A histidine sat at the edge of a broad, mostly hydrophobic face of the target, a bacterial glucose-1-phosphate thymidylyltransferase. A 76-residue minibinder laid two helices across that face. All structures and binding effects here were computed, and none was tested experimentally.

Target sequence: MMPSGWMRDGFEVVCNDSGKGKFEICINGEFVPQASLVCAGAVFTDDRIQIGKGVFIESGAMIKGPSIIGDYTEIRQGAYVRGDCLIGKNCVIGHTTEVKHSVFLNGSRAGHFAYIGDSILGRGVNLGAGTKLANLRFISGTVSIKIEGSLIDTGRRKLGALLGDNAQTGCNSVTNPGTLVALDSIIAPNTTVRPGLYAPCSVIR

Starting binder: IFRYLFLLLLEIVERMFAKFSSSNGDEEEEKKSVKEFFKDALLFMEIMEKISKFNGSEKSEEKIEKLIQKLEEKYS

Backbone model:
Amino acid sequence: MMPSGWMRDGFEVVCNDSGKGKFEICINGEFVPQASLVCAGAVFTDDRIQIGKGVFIESGAMIKGPSIIGDYTEIRQGAYVRGDCLIGKNCVIGHTTEVKHSVFLNGSRAGHFAYIGDSILGRGVNLGAGTKLANLRFISGTVSIKIEGSLIDTGRRKLGALLGDNAQTGCNSVTNPGTLVALDSIIAPNTTVRPGLYAPCSVIR
Amino acid sequence: IFRYLFLLLLEIVERMFAKFSSSNGDEEEEKKSVKEFFKDALLFMEIMEKISKFNGSEKSEEKIEKLIQKLEEKYS
């Protein structure tokens, strides 16, 4: 539910505060450089949402709580933040990108039509357009991953990818549930990544 | 209460990934570090879920705080 009375002379979000949290947003016609801007038509589905300073949220975005949106992050038109999301500073949740139960560390970006579920993106990660971090196996059962010859049963029905700092994915890449890609690695465009551990500085094709 | 816990988790995960990213030792040492990191990441994801589903119970709150403290101490 959106609070009444905000959107007077600009884009404001005022979360009703019963001791839980508040949102303070920019005023239309008066750009405050460190204030956040929420465009008309953005939808917030509950009050368990913390928005940092300098955040820009475009029309058509839908944000569910509980979620944190860090300073200077952009939530672009049509983005869908499905709750249980920790979004750091200077991130981009781009046009029609969907994120659930996931972490974006500072500077990470998913600019176009991506799906991120049950995943953690390291600092400066960039997801090419159309990247899907799949989080649910075709076959029933929990997600397992092999590390150092040992098979680790995560006990989780859903788990996406853990992408180390500065990892990059090419357009239309897909990671299978339980993919761990260490820092500075690159996934080539249109690649399907098998579950498992990939060493630092890997080129995955 | 969720705000404080989530902001704390965000700080913790930054330190977890910084430590993981800076460990570029020999292959064997690196593999051990990755296994430990992965287990901590699974715990982290579990804690996020618990906060998200928090029902207000004092027992649940205490359990969540203990788990967070474990990670915080490890990555302080």
């Amino acid at each position: 539910m959106m609070p009444s009375g905000w959107m007077r002379d600009g884009f404001e979000v005022v979360c009703n505060d019963s001791g839980k949290g508040k949102f303070e947003i920019c005023i239309n016609g008066e750009f405050v450089p460190q204030a956040s801007l929420v465009c008309a038509g953005a939808v917030f589905t509950d009050d368990r949402i913390q928005i940092g300073k300098g955040v820009f949220i475009e029309s058509g975005a839908m944000i569910k709580g509980p979620s944190i949106i860090g300073d200077y992050t952009e939530i672009r038109q049509g983005a869908y933040v499905r709750g249980d999301c920790l979004i750091g500073k200077n991130c981009v949740i781009g046009h029609t990108t969907e994120v659930k139960h996931s972490v974006f560390l500072n500077g990470s970006r998913a600019g176009h039509f991506a799906y991120i579920g049950d995943s953690i993106l390291g600092r400066g990660v960039n997801l090419g357009a159309g990247t899907k971090l799949a989080n649910l196996r075709f076959i029933s059962g929990t997600v397992s991953i092999k590390i150092e010859g040992s098979l680790i049963d995560t006990g989780r029905r859903k788990l996406g990818a853990l992408l180390g700092d500065n990892a990059q994915t090419g357009c239309n890449s897909v990671t299978n549930p339980g993919t761990l890609v260490a820092l500075d690695s690159i996934i080539a465009p249109n690649t399907t990544v098998r579950p498992g551990l990939y060493a630092p500085c890997s080129v995955i094709r | 209460i969720f705000r404080y816990l989530f902001l704390l988790l965000l700080e913790i995960v930054e330190r977890m990934f910084a430590k993981f990213s800076s460990s570029n030792g020999d292959e064997e040492e690196e593999k051990k570090s990755v296994k430990e990191f992965f287990k901590d990441a699974l715990l982290f994801m579990e804690i996020m879920e618990k906060i998200s589903k928090f029902n207000g119970s004092e027992k649940s709150e205490e359990k969540i705080e203990k788990l967070i403290q474990k990670l915080e101490e490890k990555y302080s």

Every mutation was made in the binder, on the running best, which was initially the starting design.

## Mutant 1: F20Y, K39A

F20 on helix 1 rested on target A182, while K39 on helix 2 grazed target I152. Together, F20Y and K39A were predicted to weaken binding greatly. No reliable bound structure emerged to show why, and both were dropped.

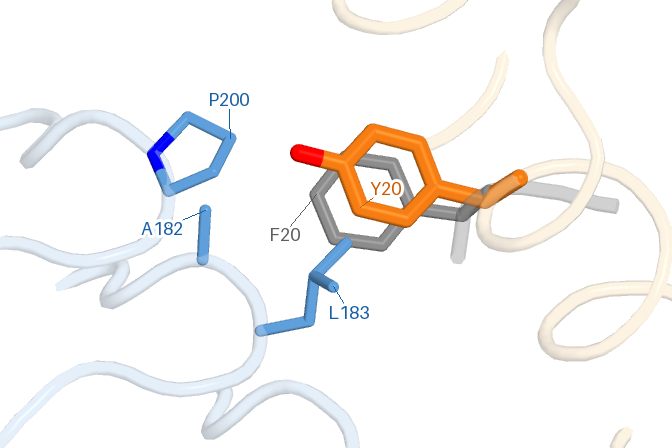
F20Y near target A182, L183 and P200, with the old side chain gray, the new one orange and target residues blue. Dashes in these pictures mark polar contacts in a single prediction; the text counts only contacts that most of the models share.

## Mutant 2: L10Y, V13A

On helix 1, L10 skimmed the target around L86, V103 and L105, and V13 lay against target I120. Modeling suggested that, upon L10Y and V13A, the binder gained affinity, making this the running best.

Y10 packed against target L86, G88, V103 and L105 and hydrogen-bonded to N106, including its backbone. A13 only brushed target L105. Tyrosine probably suited a greasy patch with a polar rim, though A13 may have contributed.

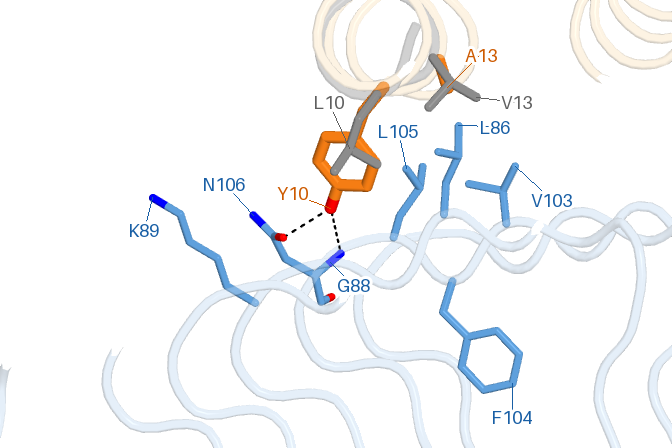
L10Y and V13A with target L86, G88, V103, L105 and N106.

## Mutant 3: F2L, K35R

F2, at the start of helix 1, covered target R48, I49, P66 and I68, and K35 on helix 2 hydrogen-bonded to target S150. With F2L and K35R, the binder was expected to grip far more loosely than the running best.

L2 kept only a faint touch on target R48, and R35 traded the hydrogen bond for packing on target I147. Either loss could have mattered.

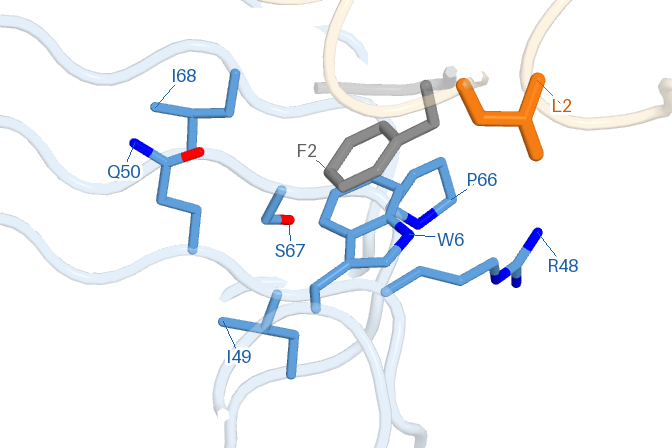
F2L beside target R48, I49, P66 and I68.

## Mutant 4: F6K, E46W

F6 on helix 1 sat on target P66, I68, D84 and L86, while E46 on helix 2 hardly reached target R156. Relative to the running best, F6K and E46W made a much poorer predicted binder.

K6 still met target P66, I68 and L86, and W46 added no real contact. A charge on that nonpolar patch was plausibly costly, although the tryptophan could not be cleared.

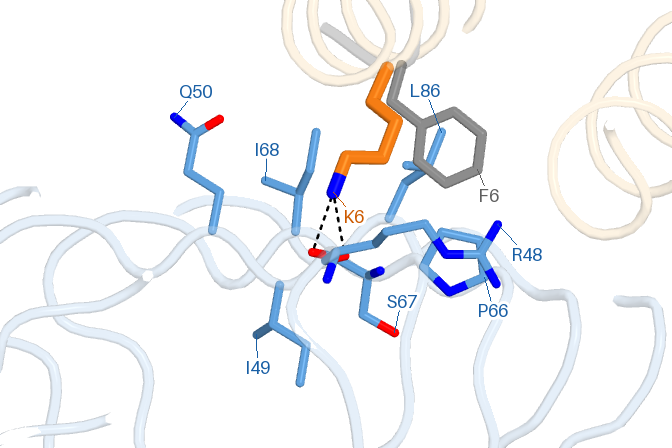
F6K with target P66, I68 and L86.

## Mutant 5: F37L, M45R

On helix 2, F37 lightly touched target L162 and L180. M45 contacted target H101, D118 and I120, with a backbone hydrogen bond to the histidine. The computed effect of F37L and M45R on binding was strongly negative.

The complex could not be modeled with confidence. Arginine beside target I120 may have been unfavorable, despite the nearby aspartate.

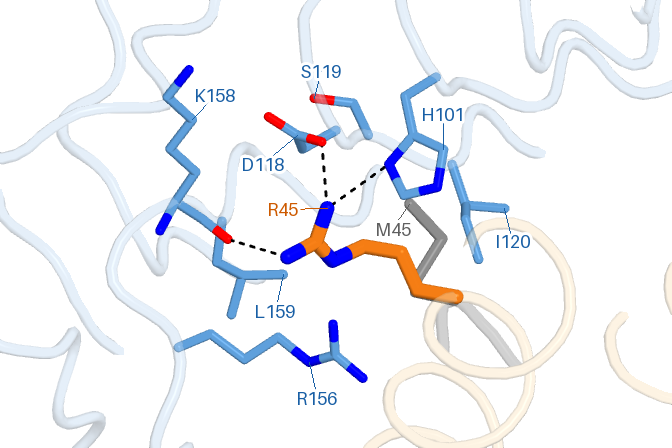
M45R near target H101, D118, I120 and R156.

## Mutant 6: Y10E, F20Y

Y10 spanned the target from L86 to N106, and F20 now touched target L180 as well as A182. Y10E with F20Y sharply weakened predicted binding.

E10 lost the ring's packing and the hydrogen bonds to target N106, a likely cause. Y20 kept only target A182, and it had now appeared in two poor mutants, so it was also suspect.

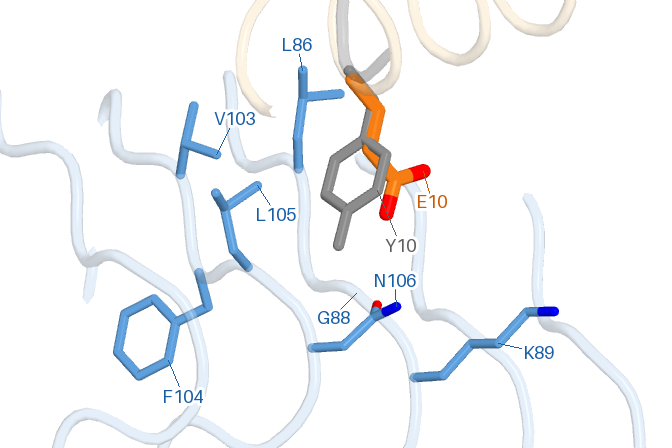
Y10E with target L86, G88, V103, L105 and N106.

## Mutant 7: F2E, F20M

F2 lay over the target's P66 patch, and F20 over target L180 and A182. Modeling suggested that, upon F2E and F20M, the binder roughly retained its affinity. The running best stayed.

E2 formed a salt bridge with target R8, while M20 had no lasting contact. The bridge may have offset the lost packing, but neither ring looked indispensable.

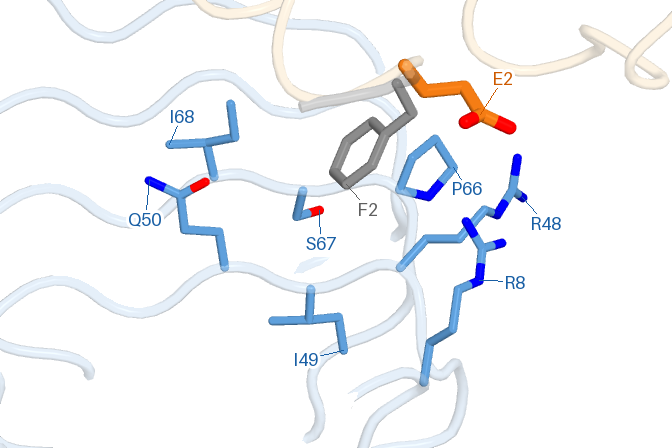
F2E with target R8, R48, I49 and P66.

## Mutant 8: K35R, L42M

K35 hydrogen-bonded to target S150, and L42, further along helix 2, packed against target T154 and L159. Once K35R and L42M were made, the modeled grip was far looser than that of the running best.

R35 again lost the hydrogen bond, and M42 kept only target L159. A second large drop with K35R pointed toward lysine fitting better, without isolating it.

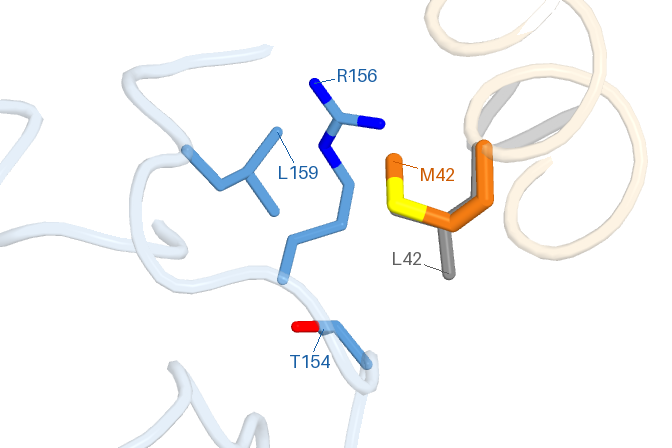
L42M beside target T154, R156 and L159.

## Mutant 9: F38Y, E46K

F38 on helix 2 nestled among target I145, I147, I152, T154, L159 and L162, while E46 grazed target R156. F38Y and E46K gave a far poorer predicted binder than the running best.

No dependable pose was found. A hydroxyl in that hydrophobic pocket may have been costly, as may a lysine near the target's arginine.

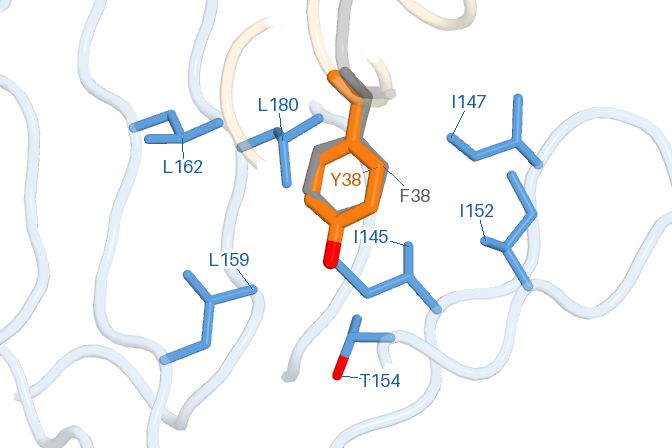
F38Y among target I145, I147, I152, L159, L162 and L180.

## Mutant 10: R3Q, M45L

R3 on helix 1 packed against and hydrogen-bonded to target Q50, and M45 touched target H101, D118 and I120. The predicted effect of R3Q and M45L was positive, and both were carried forward.

Q3 made only light contact with target Q50 and I68. L45 kept target H101 and I120 and the backbone hydrogen bond, while binder A41 gained contact with target L162. Leucine may have seated helix 2 better, though the contacts did not clearly explain the gain.

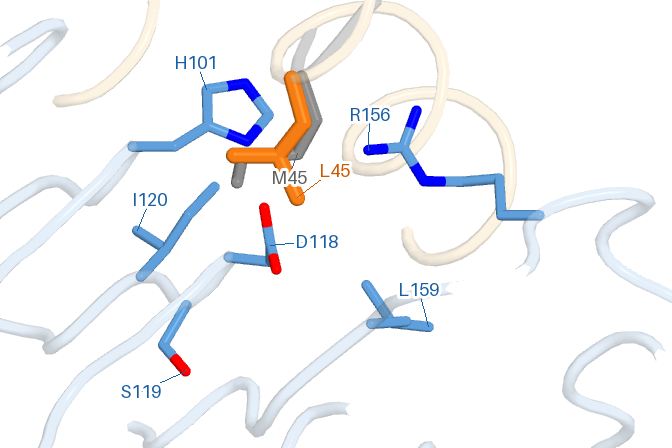
M45L with target H101, D118 and I120.

## Mutant 11: E14L, V34D

E14 on helix 1 brushed target L105 and N106, and V34 on helix 2 rested on target I147 and L197. E14L and V34D were predicted to weaken binding severely.

L14 made a backbone hydrogen bond to target R123. D34 left target I147 and sat close to target E148, so charge repulsion and lost hydrophobic packing were the likely problems.

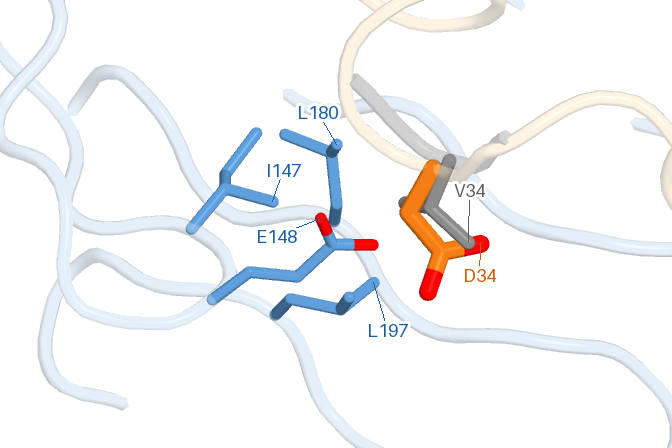
V34D near target I147, E148 and L197.

## Mutant 12: F17Y, F38E

F17 on helix 1 lay on target L105, I120 and G122, and F38 filled its hydrophobic pocket. Modeling suggested that, upon F17Y and F38E, the binder lost much of its affinity.

Y17 kept its packing and added hydrogen bonds to the target backbone at I120 and L163. E38 held only target I145. Replacing the pocket's ring with a carboxylate probably outweighed anything the tyrosine offered.

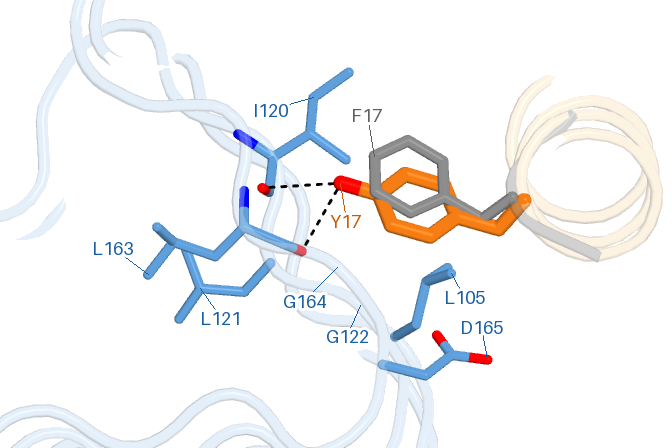
F17Y with target L105, I120, G122 and L163.

## Mutant 13: F2W, N55G

F2 touched target R48, I49 and P66, while N55, in a binder loop, had no persistent target contact. With F2W and N55G, the binder was expected to grip more tightly, and it became the running best.

W2 extended the packing to target S67 and I68, and G55 stayed clear of the target. The broader ring was the visible explanation, but glycine could have eased the loop.

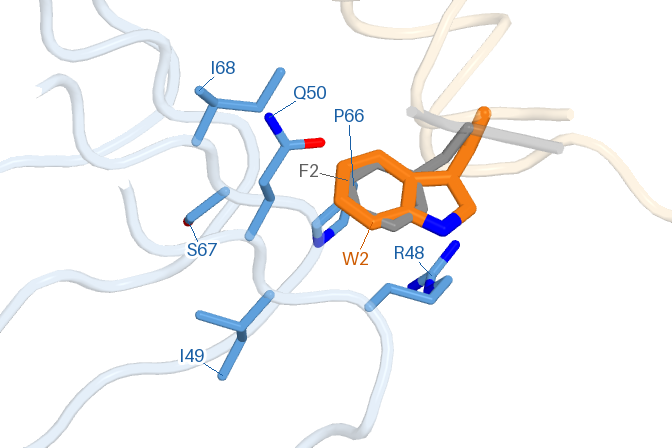
F2W with target R48, I49, P66, S67 and I68.

## Mutant 14: S21T, M48R

S21 on helix 1 hydrogen-bonded to target D165, and M48 on helix 2 contacted target D84, L86, H101 and V103. Relative to the running best, S21T and M48R made a poorer predicted binder.

T21 kept the hydrogen bond and added packing. The binder's new R48 hydrogen-bonded to the backbone of target H101, but left target L86 and V103 and approached target R156. Lost packing and repulsion probably outweighed the new bond.

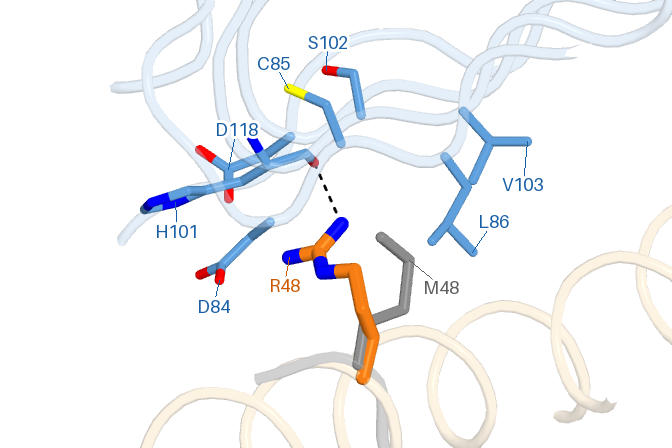
M48R with target D84, L86, H101 and V103.

## Mutant 15: Q3R, F6M

In the running best, Q3 hydrogen-bonded to target Q50, and F6 covered target P66, I68, D84 and L86. The computed effect of Q3R and F6M was about neutral, and neither was kept.

R3 touched target Q50 without the hydrogen bond. M6 met the same nonpolar residues that K6 had, suggesting that hydrophobicity mattered more than aromaticity here.

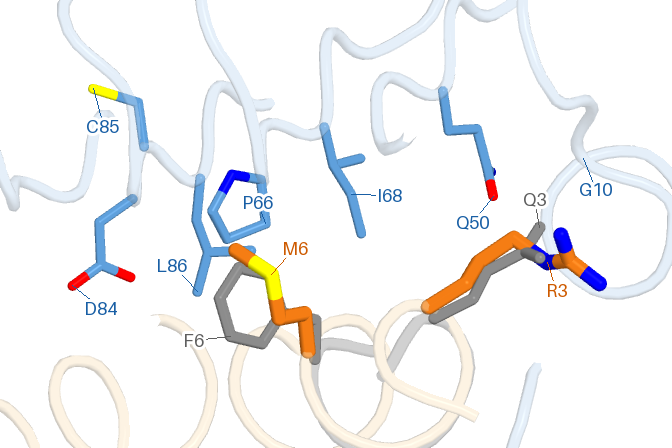
F6M and Q3R with target Q50, P66, I68 and L86.

## Mutant 16: L9V, F38K

L9 on helix 1 just reached target L86, while F38 occupied the pocket lined by target I145, I147 and L162. L9V with F38K drastically weakened predicted binding.

No convincing complex was obtained. Like tyrosine and glutamate, lysine brought a polar group to a hydrophobic pocket, the likeliest common cause.

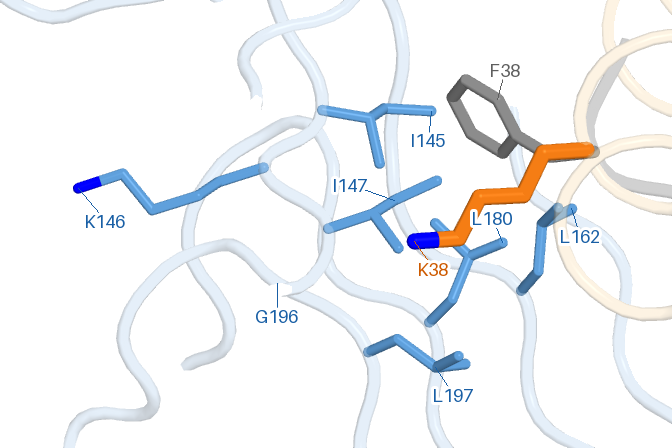
F38K near target I145, I147, L162 and L180.

## Mutant 17: L9Y, Y10L

L9 grazed target L86, and Y10 packed on target G88, V103 and L105 while hydrogen-bonding to N106. Modeling suggested that, upon L9Y and Y10L, the binder suffered a large loss of affinity.

The binding pose was uncertain. Leucine could not make tyrosine's side-chain hydrogen bonds, but the starting design also had L10, so Y9 or the intervening mutations may have contributed.

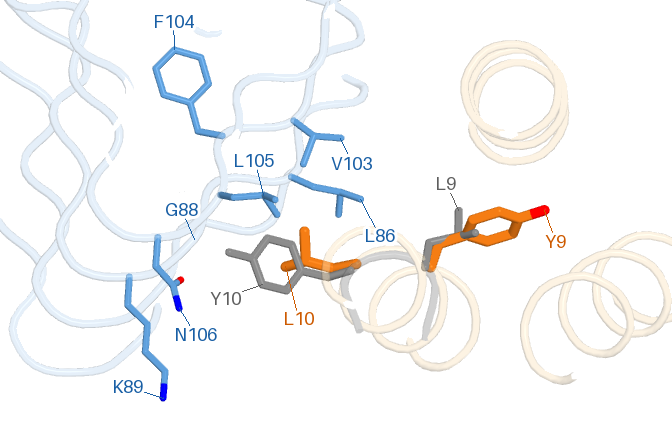
Y10L and L9Y laid onto the earlier design's pose, with target L86, V103, L105 and N106.

## What the predictions favored

Mutant 13 was the best overall, carrying F2W, R3Q, L10Y, V13A, M45L and N55G. It had a confidently modeled interface and far better predicted binding than the start.

Final binder: IWQYLFLLLYEIAERMFAKFSSSNGDEEEEKKSVKEFFKDALLFLEIMEKISKFGGSEKSEEKIEKLIQKLEEKYS

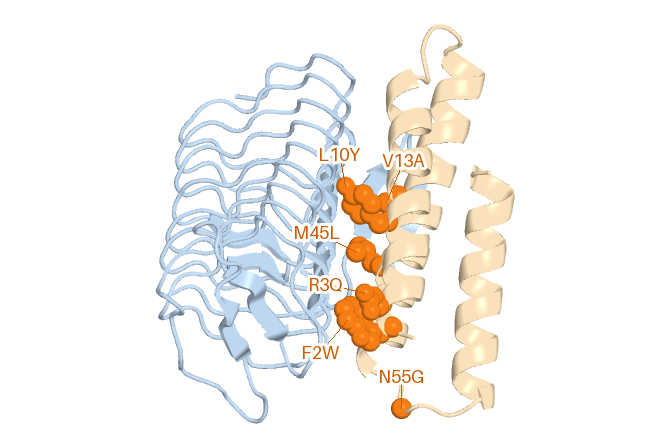
The final complex, with the target pale blue, the binder pale orange and side chains that differ from the start as orange spheres.

Since mutations came in pairs, each preference was an inference. On helix 1, the predictions favored tryptophan at 2, phenylalanine or methionine at 6, and tyrosine at 10 reaching target N106, with F17 lying over target I120. On helix 2, they favored phenylalanine at 38, nonpolar side chains at 34, 42, 45 and 48, and lysine at 35 beside target S150.

They disfavored polar groups at 38, charges at 6, 10, 34, 45 and 48, arginine at 35 and tyrosine at 20. Overall, they favored covering the target's hydrophobic face with nonpolar side chains and keeping hydrogen bonds and charges at its rim.